# Reshaping an antibody interface with an Enterococcus CDI immunity protein

The target was a CDI immunity protein domain-containing protein from Enterococcus, possibly a single domain of it. The site comprised a helix near its C-terminus, the loop after that helix, and a neighbouring acidic stretch. The binder was an antibody Fv.

Target sequence: MMMEQDGKRVGGDSDHWIYLTNLKAYNEGFLLGVYLHFPFDEEDLAQAYQTICVGNEFVDEFGYSYEEYFITDYDVPFSVGEYDFPQSLAERFIKAVYKFDLNRK

Starting Fv: VH: EVQLVESGGGVVQPGGSLRLSCAASGFTGAIILASWIRQAPGKGLEWVSGIMAFGKTIYYRDSVKGRFTISRDNSRKTLYLQMNSLRAEDTAVYYCARKDLPPSPLEITYYWGQGTTVTVSS VL: DIVMTQTPLSLPVTPGEPASISCRSNQDLDYGNGNTYLEWYLQKPGQSPRLLIYKVSNRASGVPDRFSGSGAGTDFTLRISRVEAEDVGVYYCMQDSLEYLTFGQGTKVDIK

All structures and outcomes here are computed predictions, untested by experiment. Binder residues carry H: or L: for the heavy or light chain, and target residues have no prefix. Numbering is sequential along each chain and follows no antibody scheme.

At the start, CDR-H2 lay against the helix around E91, while the light chain gathered around Y98. Each candidate was made from the best design so far, the current lead, and compared with it.

## 1. H:G55T + L:Y37L

The backbone of H:G55, in CDR-H2, hydrogen-bonded to E91. L:Y37, in CDR-L1, rested against Y98 and bonded to its backbone. The pair was flagged as probably binding more loosely than the starting design, which remained the lead.

L:L37 still touched Y98 but had no hydroxyl for the bond. H:T55 bonded to E42, the pose shifted, and H:F54 lost its hold on E91. A branched residue may fit this turn poorly, though either substitution could have been responsible.

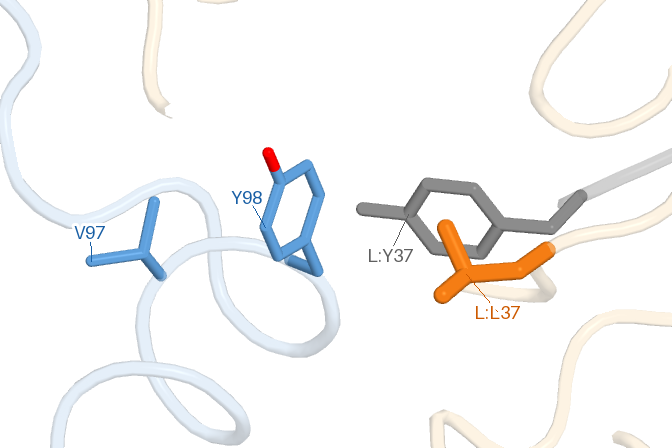
L:Y37L beside V97 and Y98, with the old side chain in gray, the new one in orange and target residues in blue. Throughout, dashed lines are the polar contacts of just the one model drawn; only those that persist from model to model count as bonds in the text.

## 2. H:P105Q + L:N33D

H:P105, in CDR-H3, had no lasting target contact, while L:N33, in CDR-L1, hydrogen-bonded to the K99 backbone. The variant's predicted affinity was lower than the current lead's, and it was set aside.

H:Q105 only grazed N103, and L:D33 brushed K99 and F100 without the bond. Aspartate lacks asparagine's amide donor, which may account for part of the loss.

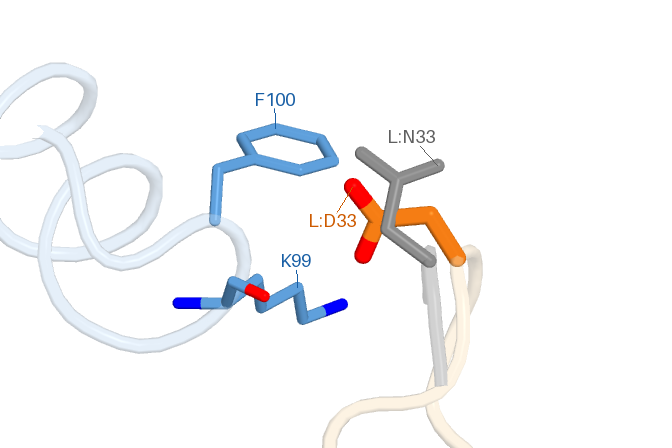
L:N33D near target K99 and F100, with the old binder laid onto the new pose.

## 3. L:L98I

L:L98, in CDR-L3, lay against K95 and Y98. Modelled against the target, the variant showed no change in affinity, so leucine stayed.

Isoleucine met the same residues, suggesting that either aliphatic shape can cover the lysine stem and tyrosine ring.

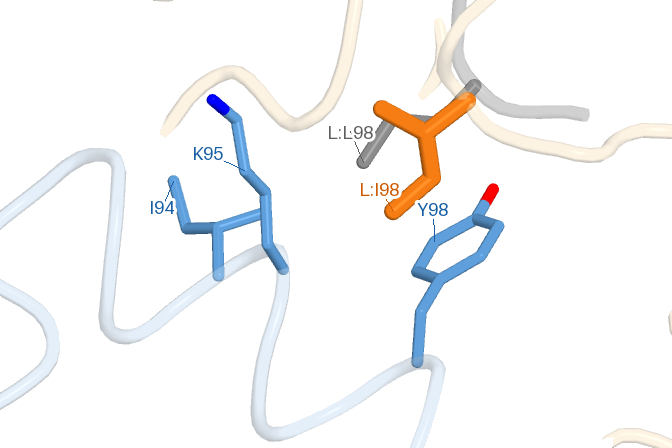
L:L98I with target I94, K95 and Y98.

## 4. L:Y31F

L:Y31, in CDR-L1, made only glancing contact with K99. The variant was predicted to bind about as well as the current lead and was not adopted.

L:F31 settled against Y98, while H:F54 lost its packing against E91. The tyrosine hydroxyl apparently contributed little.

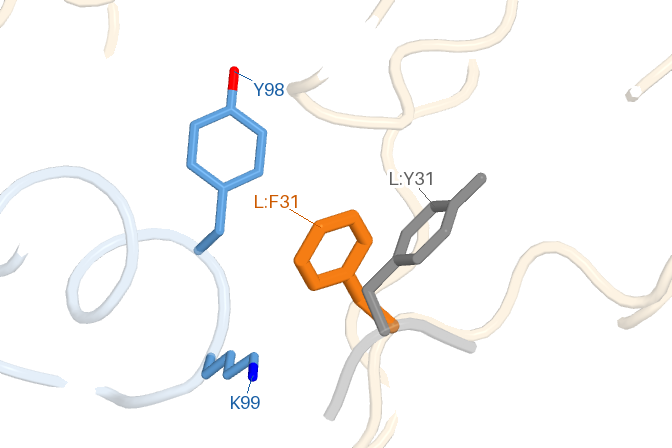
L:Y31F with target Y98 and K99.

## 5. H:P103K

H:P103, in CDR-H3, scarcely reached D13. If tested, this variant would be expected to come out ahead, and it became the current lead.

H:K103 lay against G12, formed a backbone-to-backbone hydrogen bond with D13 and made a salt bridge with D44. Lysine offers a backbone NH and a positive charge, both absent from proline and both plausibly useful beside these acidic residues.

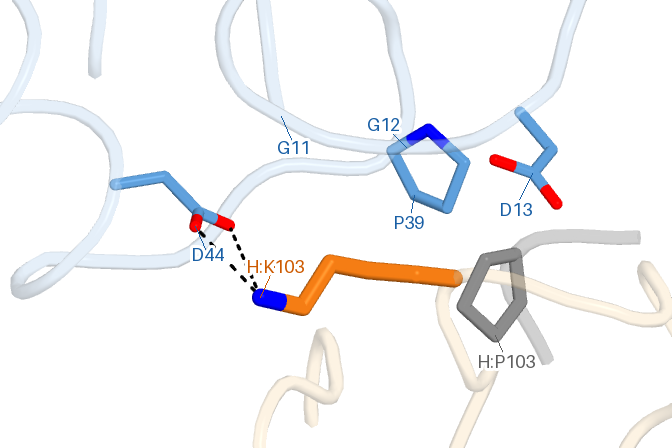
H:P103K among target G11, G12, D13, P39 and D44.

## 6. H:F54N

H:F54, in CDR-H2, nestled among F40, D41, E42, Q87, A90 and E91, with its backbone bonded to E91. The substitution was flagged as probably binding far more loosely than the current lead and was dropped.

The complex could not be modelled reliably, so its contacts were unknown. Presumably a small polar amide could not replace a ring wedged between the acidic stretch and the helix.

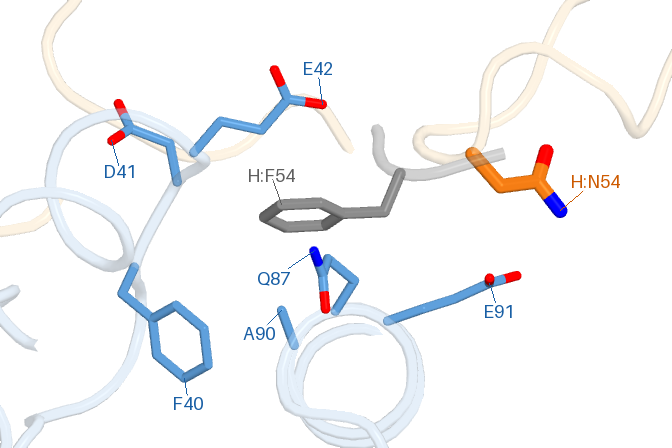
H:F54N with target F40, D41, E42, Q87, A90 and E91.

## 7. H:Y59N + H:L106F

H:Y59, in CDR-H2, skimmed K95, and H:L106, in CDR-H3, leaned on P39. The variant's computed affinity was higher, and both substitutions entered the current lead.

H:N59 made no stable contact, whereas H:F106 spread across S14, P39, F93, L102 and N103. H:I108 also reached N103, and L:N35 reached D101. The larger ring covering a partly hydrophobic surface is the likelier explanation, but neither substitution was tried alone.

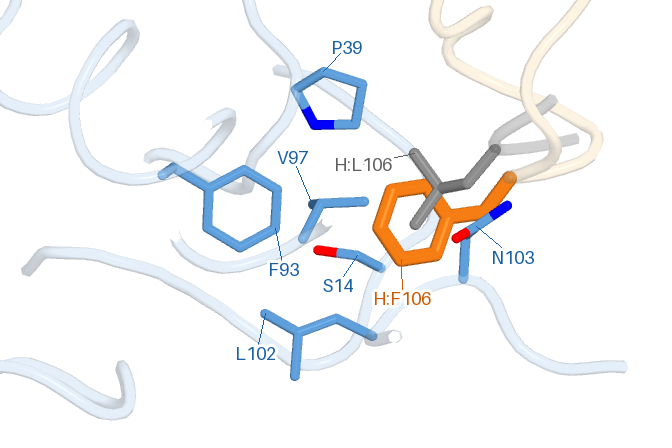
H:L106F with target S14, P39, F93, V97, L102 and N103.

## 8. H:G29K + L:Y31D

H:G29, in CDR-H1, lightly touched D41, as L:Y31 did K99. Assessed against the target, the variant showed a predicted loss in affinity and was discarded.

H:K29 gained a salt bridge with E43, but L:D31 still only grazed K99, and L:N33 lost its bond to the K99 backbone. An exposed salt bridge often gains little over solvation by water, and here it may not have offset a disturbed CDR-L1.

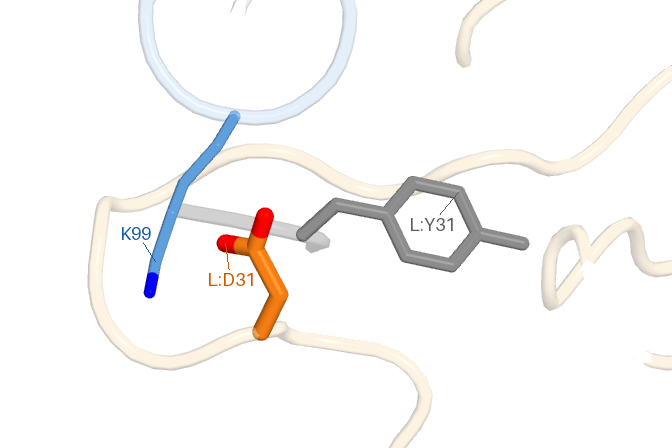
L:Y31D beside target K99.

## 9. H:L101W + L:D96E

H:L101, in CDR-H3, contacted P39. L:D96, in CDR-L3, touched Y98 and hydrogen-bonded to it. The variant was predicted to bind worse, leaving the lead unchanged.

L:E96 preserved the Y98 contacts, and H:W101 added F93, I94, V97 and N103. However, H:K103 lost its interactions with G12, D13 and D44. The bulky indole may have won its contacts by displacing a more useful part of the same loop.

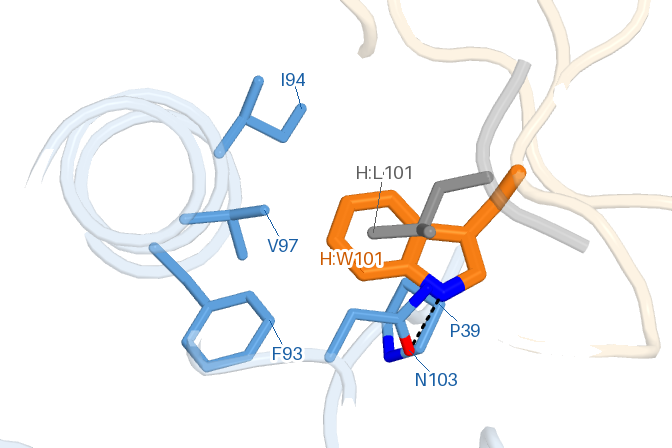
H:L101W with target P39, F93, I94, V97 and N103.

## 10. H:K56G + L:L98K

H:K56, in CDR-H2, lay against E91 and bonded to it through the backbone. L:L98 covered I94, K95 and Y98. In a test, this pair would be expected to fall far behind the current lead, and it was not kept.

H:G56 retained its backbone bond, but H:F54 and H:G55 lost theirs, and L:K98 found no steady partner. Placing lysine near K95 may have spoiled a hydrophobic contact, while glycine may have loosened CDR-H2.

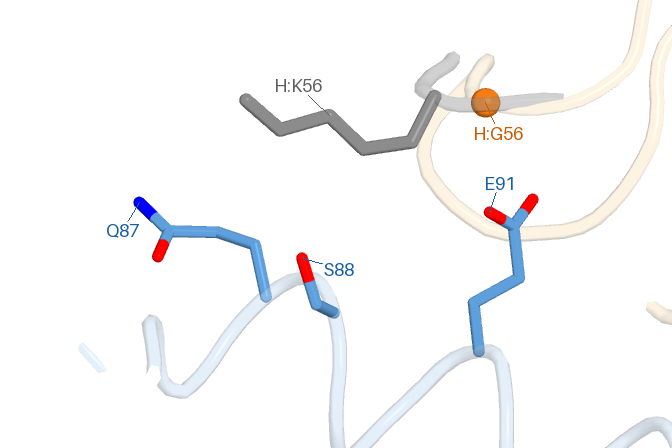
H:K56G with target Q87, S88 and E91.

## 11. H:K56L + L:L98G

The same positions changed again: H:K56 on E91, and L:L98 on I94, K95 and Y98. This pair was flagged as probably indistinguishable from the current lead in predicted binding, so the lead stood.

H:L56 kept the backbone bond and lay along Q87, S88 and E91, while L:G98 hardly reached Y98. Better packing at one position may have cancelled poorer packing at the other. A neutral pair need not consist of neutral substitutions.

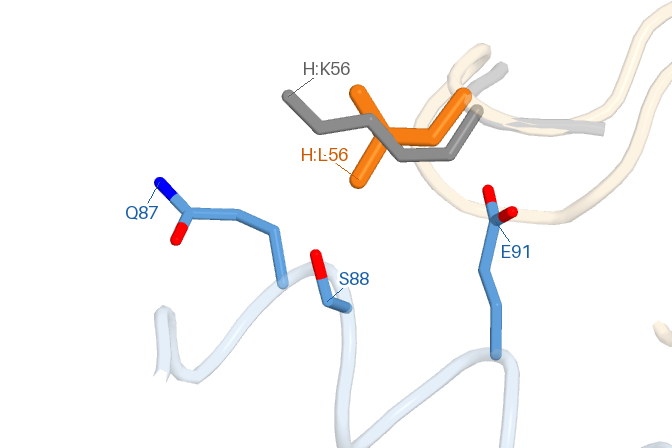
H:K56L with target Q87, S88 and E91.

## 12. H:T57S + L:K55N

H:T57, in CDR-H2, bonded to E91 through both backbone and side chain. L:K55, in CDR-L2, formed a salt bridge with D101. Modelled affinity was lower than the current lead's, and neither substitution was retained.

H:S57 kept the E91 bonds and also bonded to K95, but L:N55 lost touch with the target. The missing salt bridge is a plausible cause, although H:K103 and H:F106 shed contacts too.

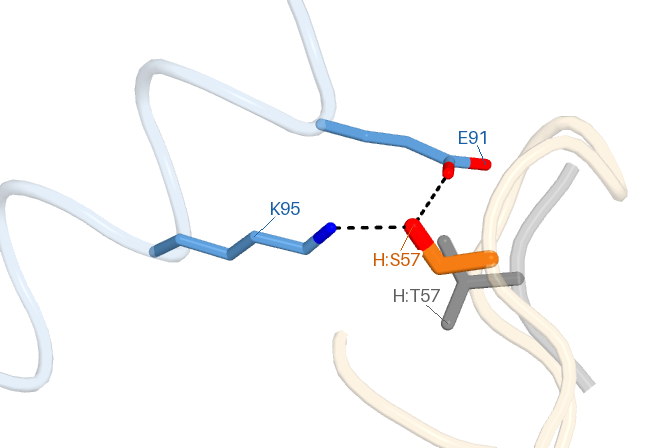
H:T57S with target E91 and K95.

## 13. H:K56N + H:T57N

Both of these CDR-H2 residues hydrogen-bonded to E91, and H:K56 also rested on it. The computed result was no change in affinity, and the lead stayed as it was.

H:N56 only skirted the helix, and the backbone bonds from H:54 through H:57 to E91 disappeared. H:N57 still bonded to E91 through its side chain, and L:Y31 moved against K99. The contacts do not readily explain why the losses cost so little.

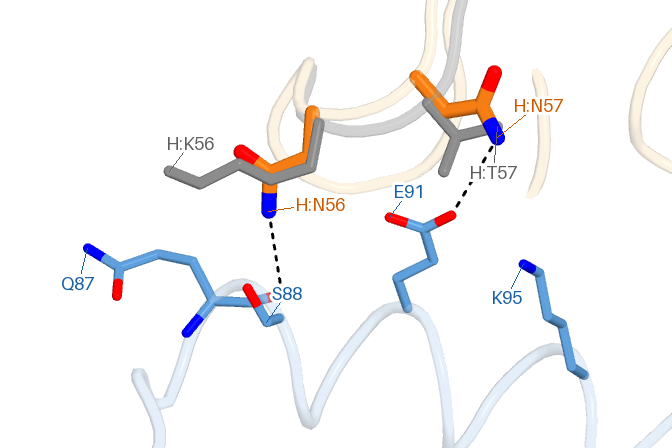
H:K56N + H:T57N with target Q87, S88, E91 and K95.

## 14. H:K103G

H:K103 touched G12, bonded to the D13 backbone and paired with D44. The glycine variant was predicted to bind worse, so lysine remained.

H:G103 merely brushed D13, although the H:S104 backbone picked up a bond to that residue. Glycine also has a backbone NH, so the benefit of lysine probably involved its side chain and went beyond removing proline.

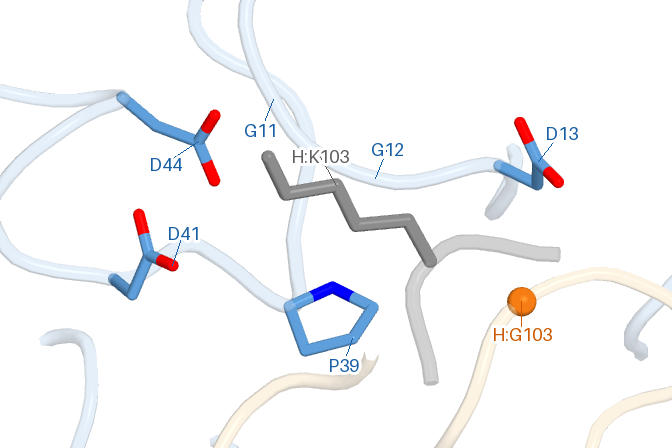
H:K103G among target G11, G12, D13, P39, D41 and D44.

## 15. L:Y37Q + L:D96S

L:Y37 and L:D96 both pressed against Y98 and hydrogen-bonded to it, the former to its backbone. If tested, the pair would be expected to trail the current lead, and it was passed over.

Both replacements kept those interactions, so the local contacts do not explain the result. The smaller side chains may have enclosed Y98 less snugly. Elsewhere, some contacts were gained, while those of H:N74 with E42, H:S104 with D13 and H:F106 with S14 were lost.

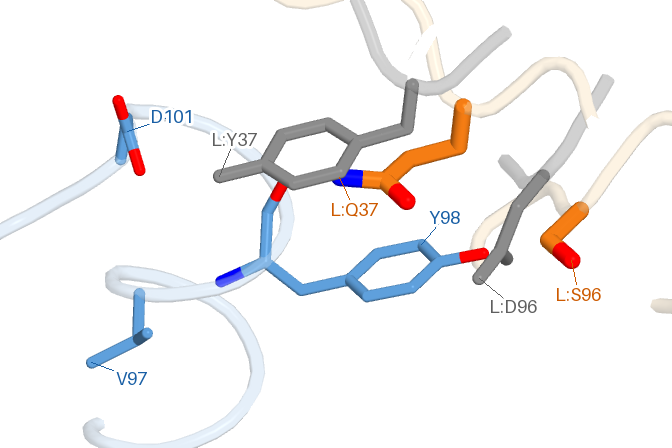
L:Y37Q + L:D96S with target V97, Y98 and D101.

## 16. L:N35R

L:N35, in CDR-L1, bonded to the K99 backbone and touched D101. The prediction flagged arginine as probably binding more loosely, so asparagine stayed.

L:R35 formed a salt bridge with D101, but gave up the backbone bond and approached the positively charged R104. Repulsion and the lost bond likely outweighed the new charge pair.

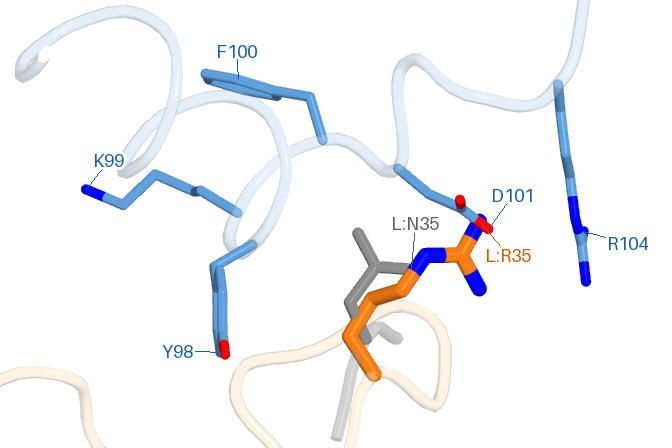
L:N35R with target Y98, K99, F100, D101 and R104.

## 17. H:I108N

H:I108, in CDR-H3, rested against N103. The variant's predicted affinity fell below the current lead's, and it was not carried forward.

H:N108 had no persistent target contact. H:S104 also lost D13, and H:F106 lost S14 and P39, suggesting that isoleucine helped hold the loop in position.

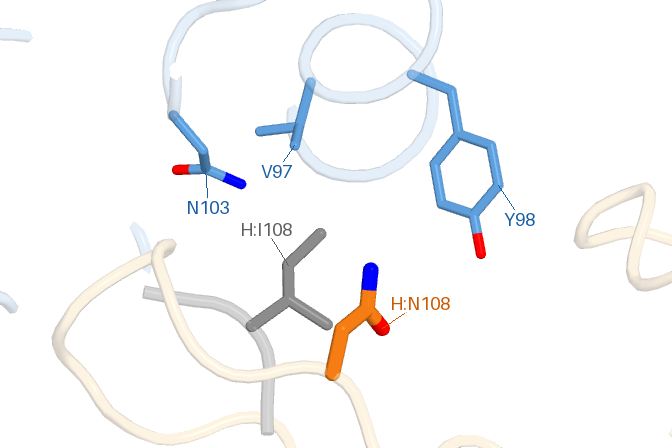
H:I108N with target V97, Y98 and N103.

## 18. H:A30V + H:K56L

H:A30, in CDR-H1, only just reached P39 and F40, while H:K56 touched E91 and bonded to it through the backbone. The variant was predicted to bind better and became the current lead.

H:V30 fitted against P39, F40 and D41. H:L56 again covered Q87, S88 and E91 with its backbone bond intact, this time with L:L98 in place. The added packing apparently outweighed the loss of L:Y37's bond to the Y98 backbone, though each substitution's share is unknown.

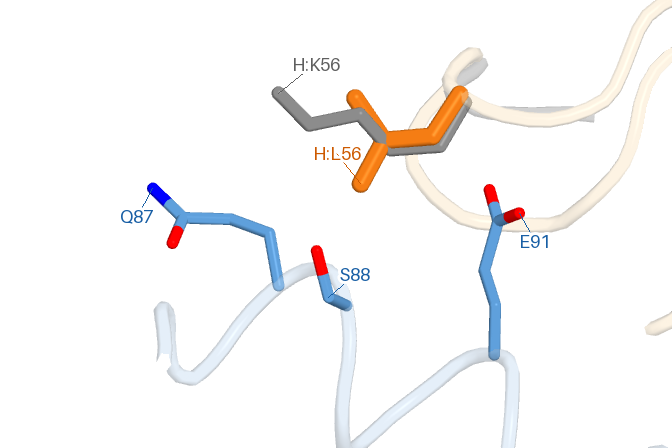
H:K56L with target Q87, S88 and E91.

## The resulting design

Candidate 18 was the best overall, carrying H:A30V + H:K56L + H:Y59N + H:P103K + H:L106F and an unchanged light chain. It was predicted to bind far better than the starting Fv, with moderate confidence in the modelled interface.

Final Fv: VH: EVQLVESGGGVVQPGGSLRLSCAASGFTGVIILASWIRQAPGKGLEWVSGIMAFGLTINYRDSVKGRFTISRDNSRKTLYLQMNSLRAEDTAVYYCARKDLPKSPFEITYYWGQGTTVTVSS VL: DIVMTQTPLSLPVTPGEPASISCRSNQDLDYGNGNTYLEWYLQKPGQSPRLLIYKVSNRASGVPDRFSGSGAGTDFTLRISRVEAEDVGVYYCMQDSLEYLTFGQGTKVDIK

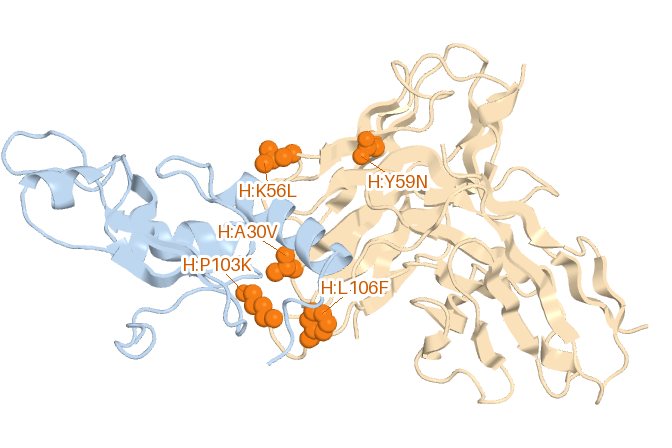
The whole final complex, with the target in pale blue, the binder in pale orange and side chains that differ from the start as orange spheres.

## What this target wants from a binder

Around E91, the predictions favor an aromatic ring at H:54, between the helix and the F40 stretch, with glycine at H:55 and a hydrogen-bonding side chain at H:57. They also favor modest hydrophobic residues at H:30 and H:56, which helped as a pair.

In CDR-H3, they favor lysine at H:103 to reach D13 and D44, and a hydrophobic support such as isoleucine at H:108. Phenylalanine at H:106, facing N103, was favored in combination with H:Y59N.

Around Y98, they favor keeping L:Y37 and L:D96, an aliphatic residue at L:98, and asparagines at L:33 and L:35 near the target backbone. L:K55, near D101, also seems worth preserving.

The clearest things to avoid are asparagine at H:54 or H:108, glycine at H:103, and arginine at L:35 beside R104. Paired substitutions also caution against tryptophan at H:101 and against combining glycine at H:56 with lysine at L:98. Throughout, the predictions favor weighing each new contact against whatever it displaces.